# Mutations in a minibinder against a bacterial phosphatase-domain protein

The target is a bacterial phosphotyrosine protein phosphatase I domain-containing protein.

Target sequence: MTQPQQPPAFVTEPPRAVLFLGVHNSARSQMAEGLARALAPSDTRLWSAGTQPGKVHPLAIEVMREAGVDISSQRSKALEVVPWRDADTVVTLCGEAEETCPQLATAVRRIHWPLPNPAAAPEAEAGATFREVRDEIRWRVSSLWPRGD

Starting binder sequence: SENLSLEELMRLFLEEFREYLKKHGVKPEVLEALEKIMREFNGNLKEELDRLLEAARKSKEFARYYYIFAFRFRRRHRRFREFYERFVYRRQ

Here is the predicted structure of the unmutated complex.
Amino acid sequence: MTQPQQPPAFVTEPPRAVLFLGVHNSARSQMAEGLARALAPSDTRLWSAGTQPGKVHPLAIEVMREAGVDISSQRSKALEVVPWRDADTVVTLCGEAEETCPQLATAVRRIHWPLPNPAAAPEAEAGATFREVRDEIRWRVSSLWPRGD
Amino acid sequence: SENLSLEELMRLFLEEFREYLKKHGVKPEVLEALEKIMREFNGNLKEELDRLLEAARKSKEFARYYYIFAFRFRRRHRRFREFYERFVYRRQ
């Protein structure tokens, strides 16, 4: 009988060390880190990083505050400054539009969430798009640490 | 609850995306590209999605609207989301 293509890490054991990885580490991966800190067990190690780091987007900070999560002290940072080799799970948040999501050399569980870059939205729709992406990330983050029953 | 097939959801996707592009006043060639994709739809969902993705690769303006619209549509239509994301993951 054929098993699923990935090991069942969070079927048998929830992730304990998660990297949220994107291109700029300015919106999607920052929101994911903030939401994961609010939802994961307190001993879970969590990071975010980007391959082309920039600055945390002000709308990411704003929409996260609306949801009760303060990410104003989080920073955009490059992959090499976080201990990514410690991660047991890497979540990429690049959309189909990004040229390449980074691939890490380790044999870790890889999850891909195909999310649009909300910073690319038309300006009139920017706030709504950031909120929609935040809410989708919240739903997906909650799936990493499912509650029993 | 609505009982739309995946083919009916793809047609709805295409029609709503056309209206979204019209609302934003995109260049005529962007709307023409979508209308060609719509005329060529023969019920093969994966081929239609490939045509949409190729149009997005060829045109930054098409891509700008496509990825946000497709994301919103998937959030509203769970069965379409499951098909779309399975197609994307299979390409990984």

All structures, and all judgments of whether a mutation strengthens, weakens or preserves binding, are computed rather than measured.

1. Mutating binder histidine 24 to lysine and arginine 72 to asparagine is a large predicted loss for binding. Arg72, on helix 4, forms salt bridges with target Glu125 and Glu132 and a hydrogen bond to Thr129, whereas asparagine only hydrogen-bonds to Glu132. Lys24 turns a hydrogen bond with target Glu125 into a salt bridge, while binder Tyr20 stops resting against that glutamate. Either mutation could be responsible. The starting design remains the reference, meaning the best design so far, on which each candidate is built.

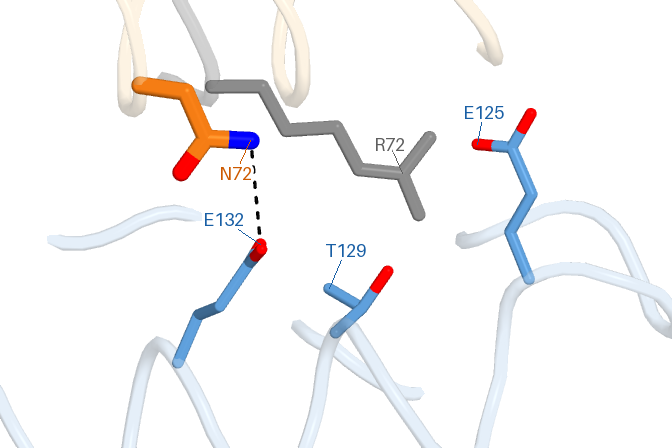
Arginine 72 to asparagine, with the old side chain gray, the new one orange, and target Glu125, Thr129 and Glu132 blue. These views use one predicted model apiece and draw its polar contacts as dashes; only those that persist from model to model count as bonds in the text.

2. Changing phenylalanine 69 to alanine and phenylalanine 87 to tryptophan has a favorable predicted effect on binding. Neither position touches the target consistently, before or after. Elsewhere, binder His24 settles against target Pro122, binder Leu53 meets target Glu96, and binder Arg64 hydrogen-bonds to the backbone of target Ala120. The pair may therefore act indirectly, by adjusting how the helices sit. This candidate becomes the reference.

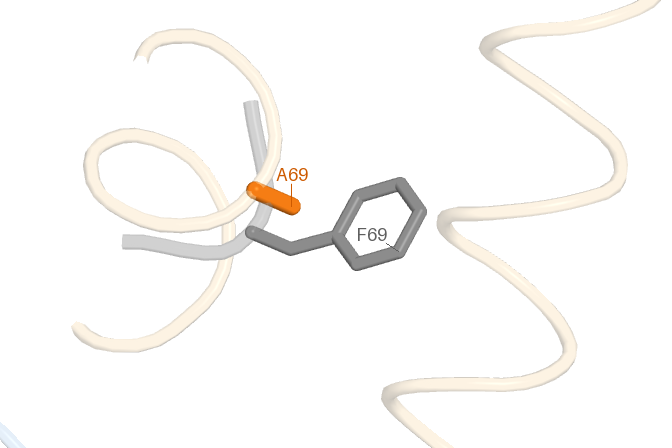
Phenylalanine 69 to alanine, with no target residue near enough to draw.

3. With arginine 57 to tyrosine, computed binding is about unchanged relative to the reference. This helix 3 residue trades a salt bridge with target Glu99 for packing against the same side chain. Either the charge pair adds little or the ring makes up for it. The mutation is not kept.

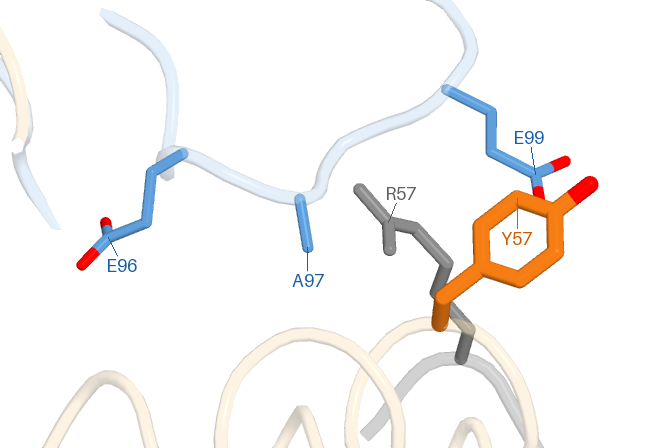
Arginine 57 to tyrosine, beside target Glu96, Ala97 and Glu99.

4. For the asparagine 44 to aspartate candidate, the predicted strength of binding holds roughly steady. Position 44 lies in a binder loop, and neither side chain has a lasting contact with the target, which probably explains why the added charge matters little. The reference keeps Asn44.

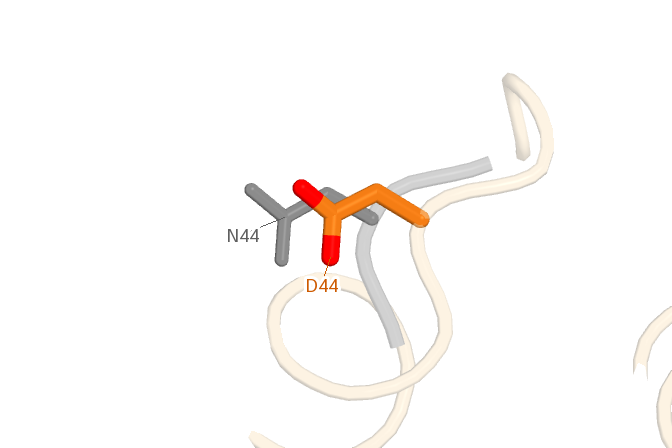
Asparagine 44 to aspartate, with no target residue within drawing range.

5. Carrying arginine 57 to lysine and arginine 74 to tyrosine, the binder is predicted to bind better than the reference. The arginines give up salt bridges to target Glu99 and Glu96, respectively. Instead, Lys57 lies against target Ala97, and Tyr74, on helix 4, hydrogen-bonds to the backbone of target Pro114. Binder Arg75 also gains packing on target Glu136, and binder Val88 on target Pro114. A closer fit may outweigh the lost charge pairs, though neither mutation is tested alone. Both are carried forward.

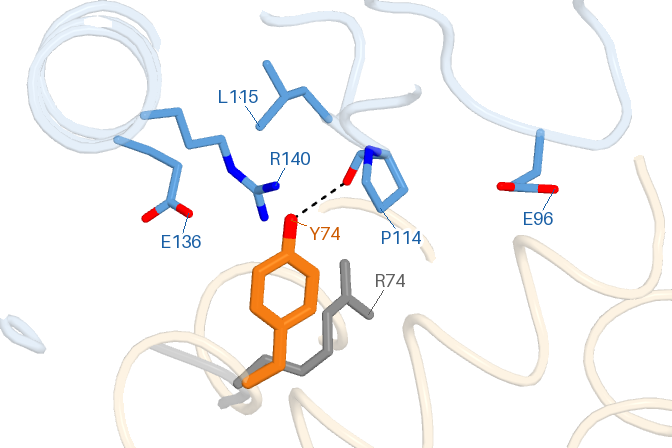
Arginine 74 to tyrosine, among target Glu96, Pro114, Leu115, Glu136 and Arg140.

6. Glutamate 85 to isoleucine is a large loss for modelled binding. Glu85, on helix 5, forms a salt bridge with target Arg140, which isoleucine only grazes, and binder Arg75 loses its packing against target Glu136. A hydrocarbon cannot balance arginine's positive charge, so the carboxylate appears important here. The reference stands.

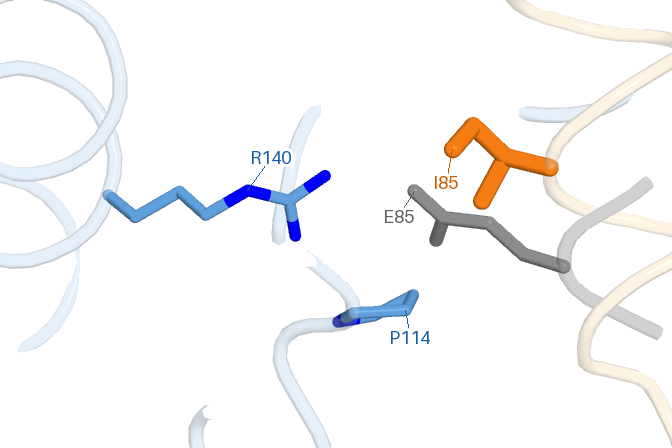
Glutamate 85 to isoleucine, near target Pro114 and Arg140.

7. The computed effect of arginine 72 to leucine with tyrosine 89 to glutamate is strongly unfavorable for binding. Leu72 still touches target Glu132 but has none of arginine's polar links to Glu125, Thr129 and Glu132, and binder Arg75 picks up a salt bridge to Glu132. Position 89, on helix 5, has no stable target contact in either design. Possible causes include a nonpolar group among the target's acids and the new charge at 89, but the pair cannot separate them. Neither mutation is kept.

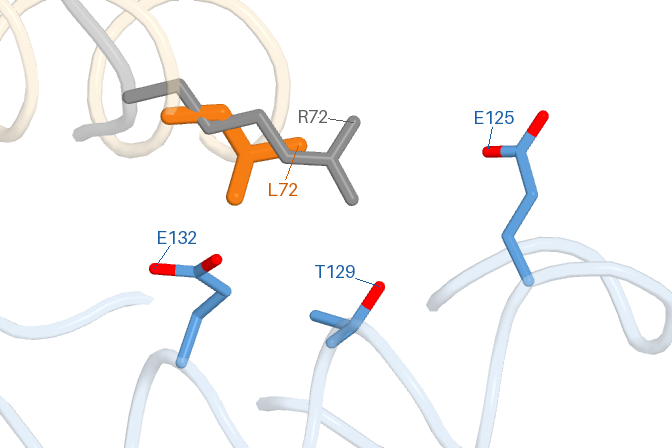
Arginine 72 to leucine, with target Glu125, Thr129 and Glu132.

8. With tyrosine 74 to phenylalanine and glutamate 85 to serine, predicted binding is greatly weakened relative to the reference. Phenylalanine lacks the hydroxyl that bonds to the backbone of target Pro114, and the short, neutral serine does not engage target Arg140. Binder Arg75 and Gln92 also lose packing against target Glu136 and His112, respectively. Candidate 6 suggests that losing Glu85 could suffice, leaving the hydroxyl's own value uncertain. Both mutations are dropped.

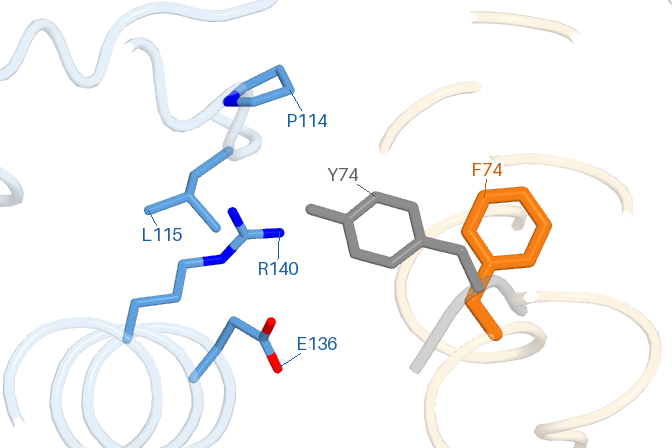
Tyrosine 74 to phenylalanine, with target Pro114, Leu115, Glu136 and Arg140.

9. For arginine 78 to proline, the expected strength of binding stays about the same. This helix 5 residue shifts its contact from target Gln5 to Met1. Chain ends are often mobile, so these contacts may count for little, and the helix apparently tolerates proline here. Arg78 stays.

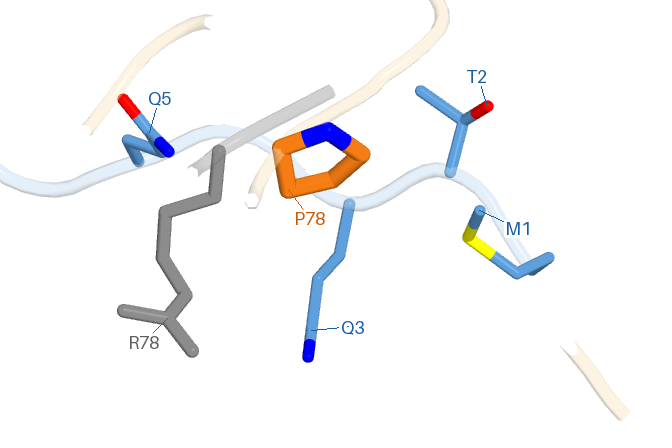
Arginine 78 to proline, near target Met1, Thr2, Gln3 and Gln5.

10. Carrying glutamate 85 to valine and valine 88 to arginine, the binder is expected to bind far worse than the reference. Arg88 replaces valine's packing on target Glu96 and Pro114 with salt bridges to Glu96 and Glu99, while Val85 loses hold of target Arg140. The bond from binder Tyr74 to target Pro114 disappears, as does the contact of binder Gln92 with target His112. New salt bridges evidently need not repay what is lost around them. The reference is retained.

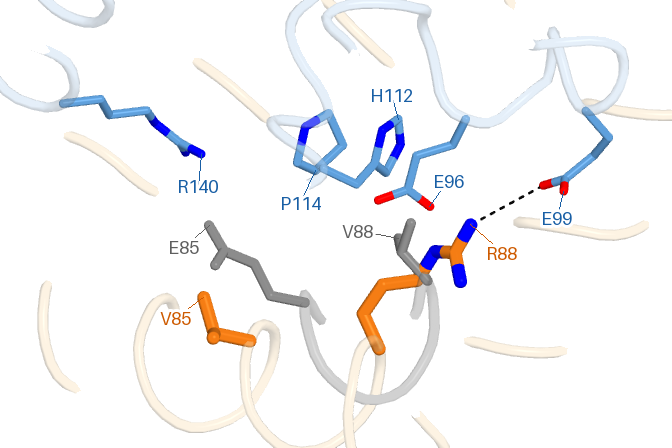
Valine 88 to arginine and glutamate 85 to valine, with target Glu96, Glu99, His112, Pro114 and Arg140.

11. Alanine 56 to tryptophan with arginine 75 to threonine is a heavy predicted loss for binding. On helix 3, Ala56 only brushes target Ala97, whereas tryptophan lies against Glu96 and Ala97, and binder Tyr67 loses its packing on Ala97. On helix 4, threonine scarcely reaches target Glu136, arginine's salt-bridge partner. Crowding by the large ring, the missing charge pair, or both could be at fault. Neither mutation goes forward.

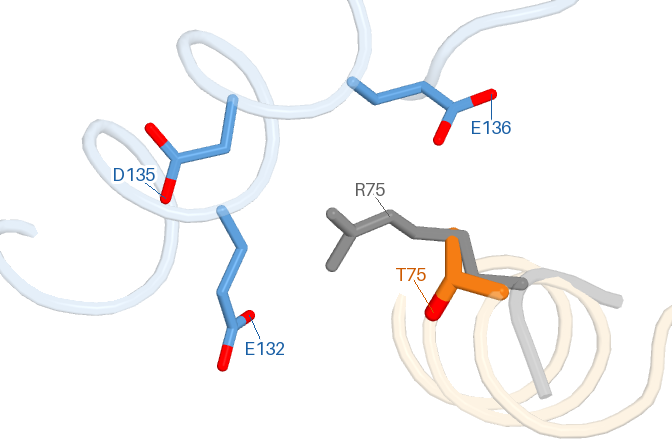
Arginine 75 to threonine, facing target Glu132, Asp135 and Glu136.

12. Arginine 75 to glutamine, on its own, has a strongly unfavorable effect on computed binding. Glutamine hydrogen-bonds to target Glu136 but reproduces neither arginine's salt bridge nor its packing. This acidic stretch of target helix seems to need a long, positive side chain at 75, which would also fit candidate 11. The reference keeps Arg75.

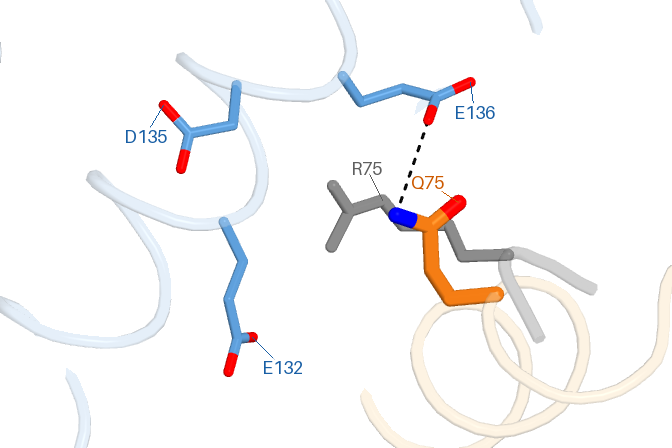
Arginine 75 to glutamine, facing target Glu132, Asp135 and Glu136.

13. With tyrosine 67 to glutamate, predicted binding is improved relative to the reference. Tyr67, on helix 4, rests against target Glu96, Ala97 and Pro116 and hydrogen-bonds to the Ala97 backbone. Glutamate fits against Gly95, Ala97 and Pro116 and bonds to the backbone of both Glu96 and Ala97. An acid may suit this acidic loop because a carboxylate can accept hydrogen bonds from backbone NH groups. Binder Tyr89 also gains a hydrogen bond to the backbone of target His112, and binder Arg91 a salt bridge with target Glu96. This candidate becomes the reference.

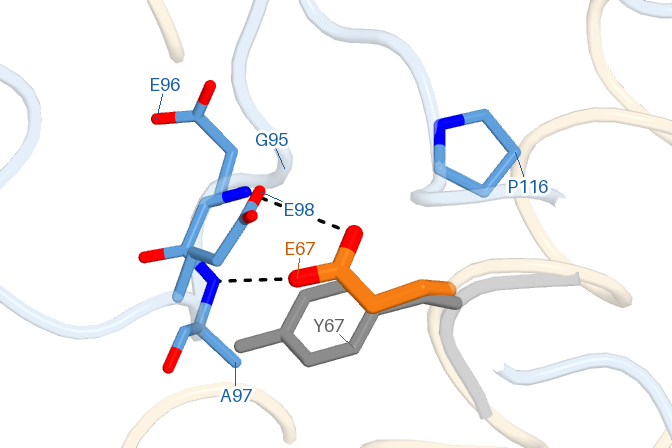
Tyrosine 67 to glutamate, with target Gly95, Glu96, Ala97, Glu98 and Pro116.

14. For the arginine 64 to glutamate candidate, modelled binding strength persists at about the same level. This helix 4 residue still touches target Ala120 but no longer hydrogen-bonds to its backbone, and binder Tyr89 loses its bond to target His112. Neither bond appears essential. The mutation is not adopted.

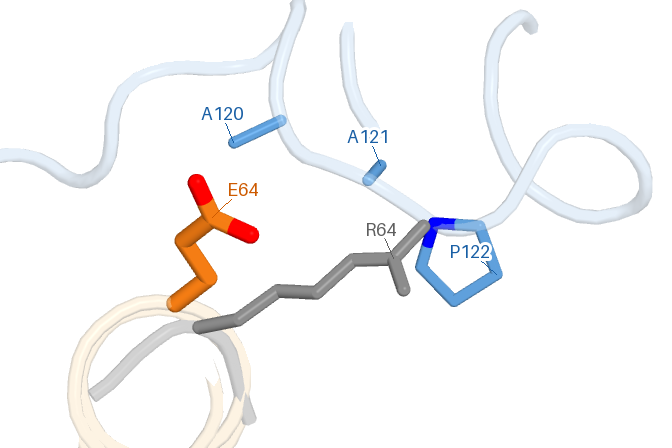
Arginine 64 to glutamate, beside target Ala120, Ala121 and Pro122.

15. Carrying tyrosine 20 to glutamate and glutamate 67 to tyrosine, the binder is predicted to bind far worse than the reference. Tyr20, on helix 1, leans on target Glu125 and hydrogen-bonds to it, whereas Glu20 brings a like charge close. Restoring Tyr67 removes the bond to the backbone of target Glu96. Binder His24, Leu53 and Arg64 lose packing contacts, although Lys57 gains contact with target Ala97. Undoing candidate 13 probably costs something, and charge repulsion plausibly adds to it. The reference stands.

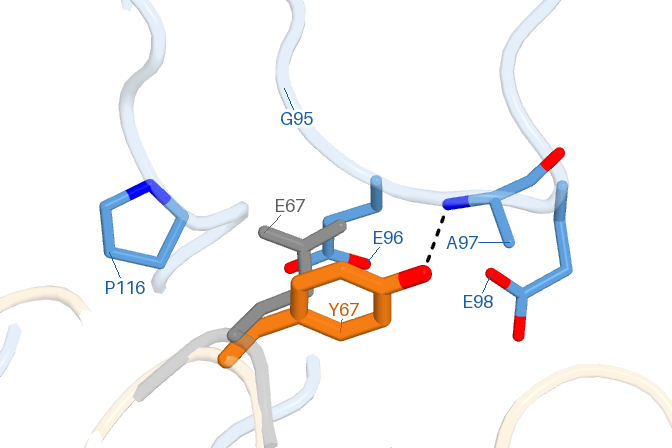
Glutamate 67 to tyrosine, with target Gly95, Glu96, Ala97, Glu98 and Pro116.

16. The predicted effect of arginine 72 to serine is roughly neutral for binding. Serine keeps none of arginine's links to target Glu125, Thr129 and Glu132, so the contacts do not explain the result. Losing those links is therefore unlikely to account by itself for candidates 1 and 7, where the accompanying mutations or the particular replacements at 72 may be responsible. Arg72 stays.

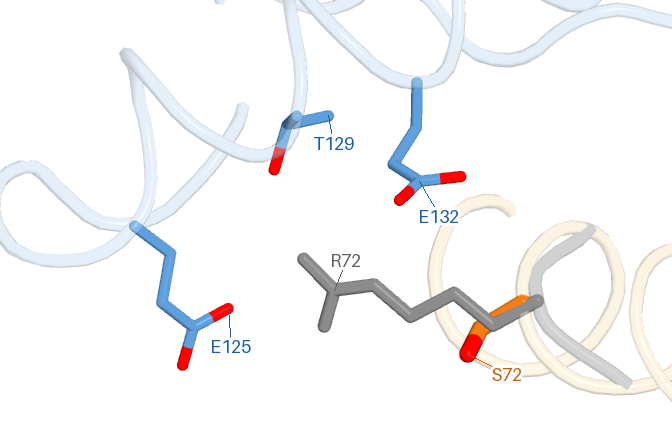
Arginine 72 to serine, with target Glu125, Thr129 and Glu132.

17. With arginine 64 to phenylalanine, computed binding is weakened relative to the reference. The ring spreads over target Ala120, Ala121 and Pro122 but gives up the hydrogen bond to Ala120. Binder His24 shifts its packing from target Pro122 to Glu125, and binder Ile68 from target Ala121 to Pro116. Binder Arg72 loses its bond to target Thr129, while binder Trp87 reaches target Glu96. Since Glu64 loses the Ala120 bond without evident cost, rearrangement around the ring is the likelier cause. The mutation is dropped.

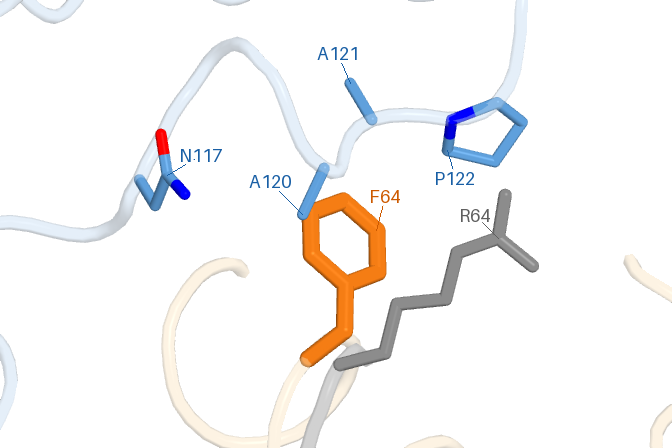
Arginine 64 to phenylalanine, with target Asn117, Ala120, Ala121 and Pro122.

The best design overall is candidate 13, which has a confidently modelled interface and is predicted to bind far better than the start. It carries arginine 57 to lysine, tyrosine 67 to glutamate, phenylalanine 69 to alanine, arginine 74 to tyrosine and phenylalanine 87 to tryptophan.

Final binder sequence: SENLSLEELMRLFLEEFREYLKKHGVKPEVLEALEKIMREFNGNLKEELDRLLEAAKKSKEFARYYEIAAFRFYRRHRRFREFYERWVYRRQ

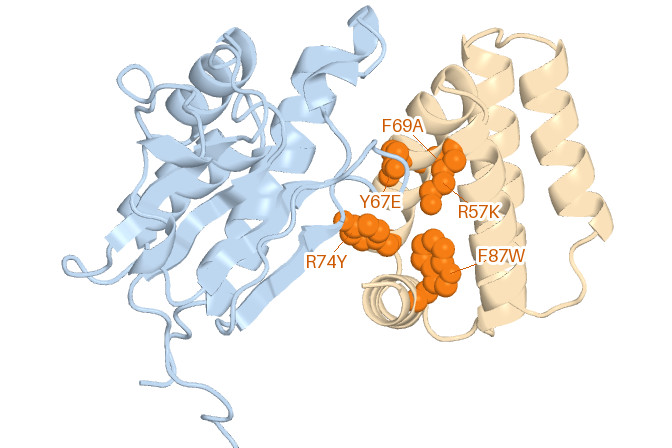
The final complex, with the target pale blue, the binder pale orange and side chains that differ from the start as orange spheres.

The predictions favor an interface carried mainly by binder helices 4 and 5. Single mutations give the clearest preferences: a long, positive side chain at 75 for target Glu136, an acid at 85 for target Arg140, and a glutamate at 67 for the backbone of target Glu96 and Ala97. Paired mutations support Ala69 with Trp87, and Lys57 with Tyr74, which reaches the backbone of target Pro114. Binder Phe71 lies against target Leu115, Pro116, Glu132, Val133 and Glu136, and binder Arg81 pairs with target Glu136, but neither is tested by mutation.

The predictions argue against neutral replacements at binder positions 75 and 85, an aromatic ring at 64 and, less certainly, an acid at 20 beside target Glu125. They tolerate binder Asp44, Tyr57, Glu64, Ser72 and Pro78, each tried singly. Above all, they favor preserving the charge pairs with target Glu136 and Arg140 while adding hydrogen bonds to the target's backbone.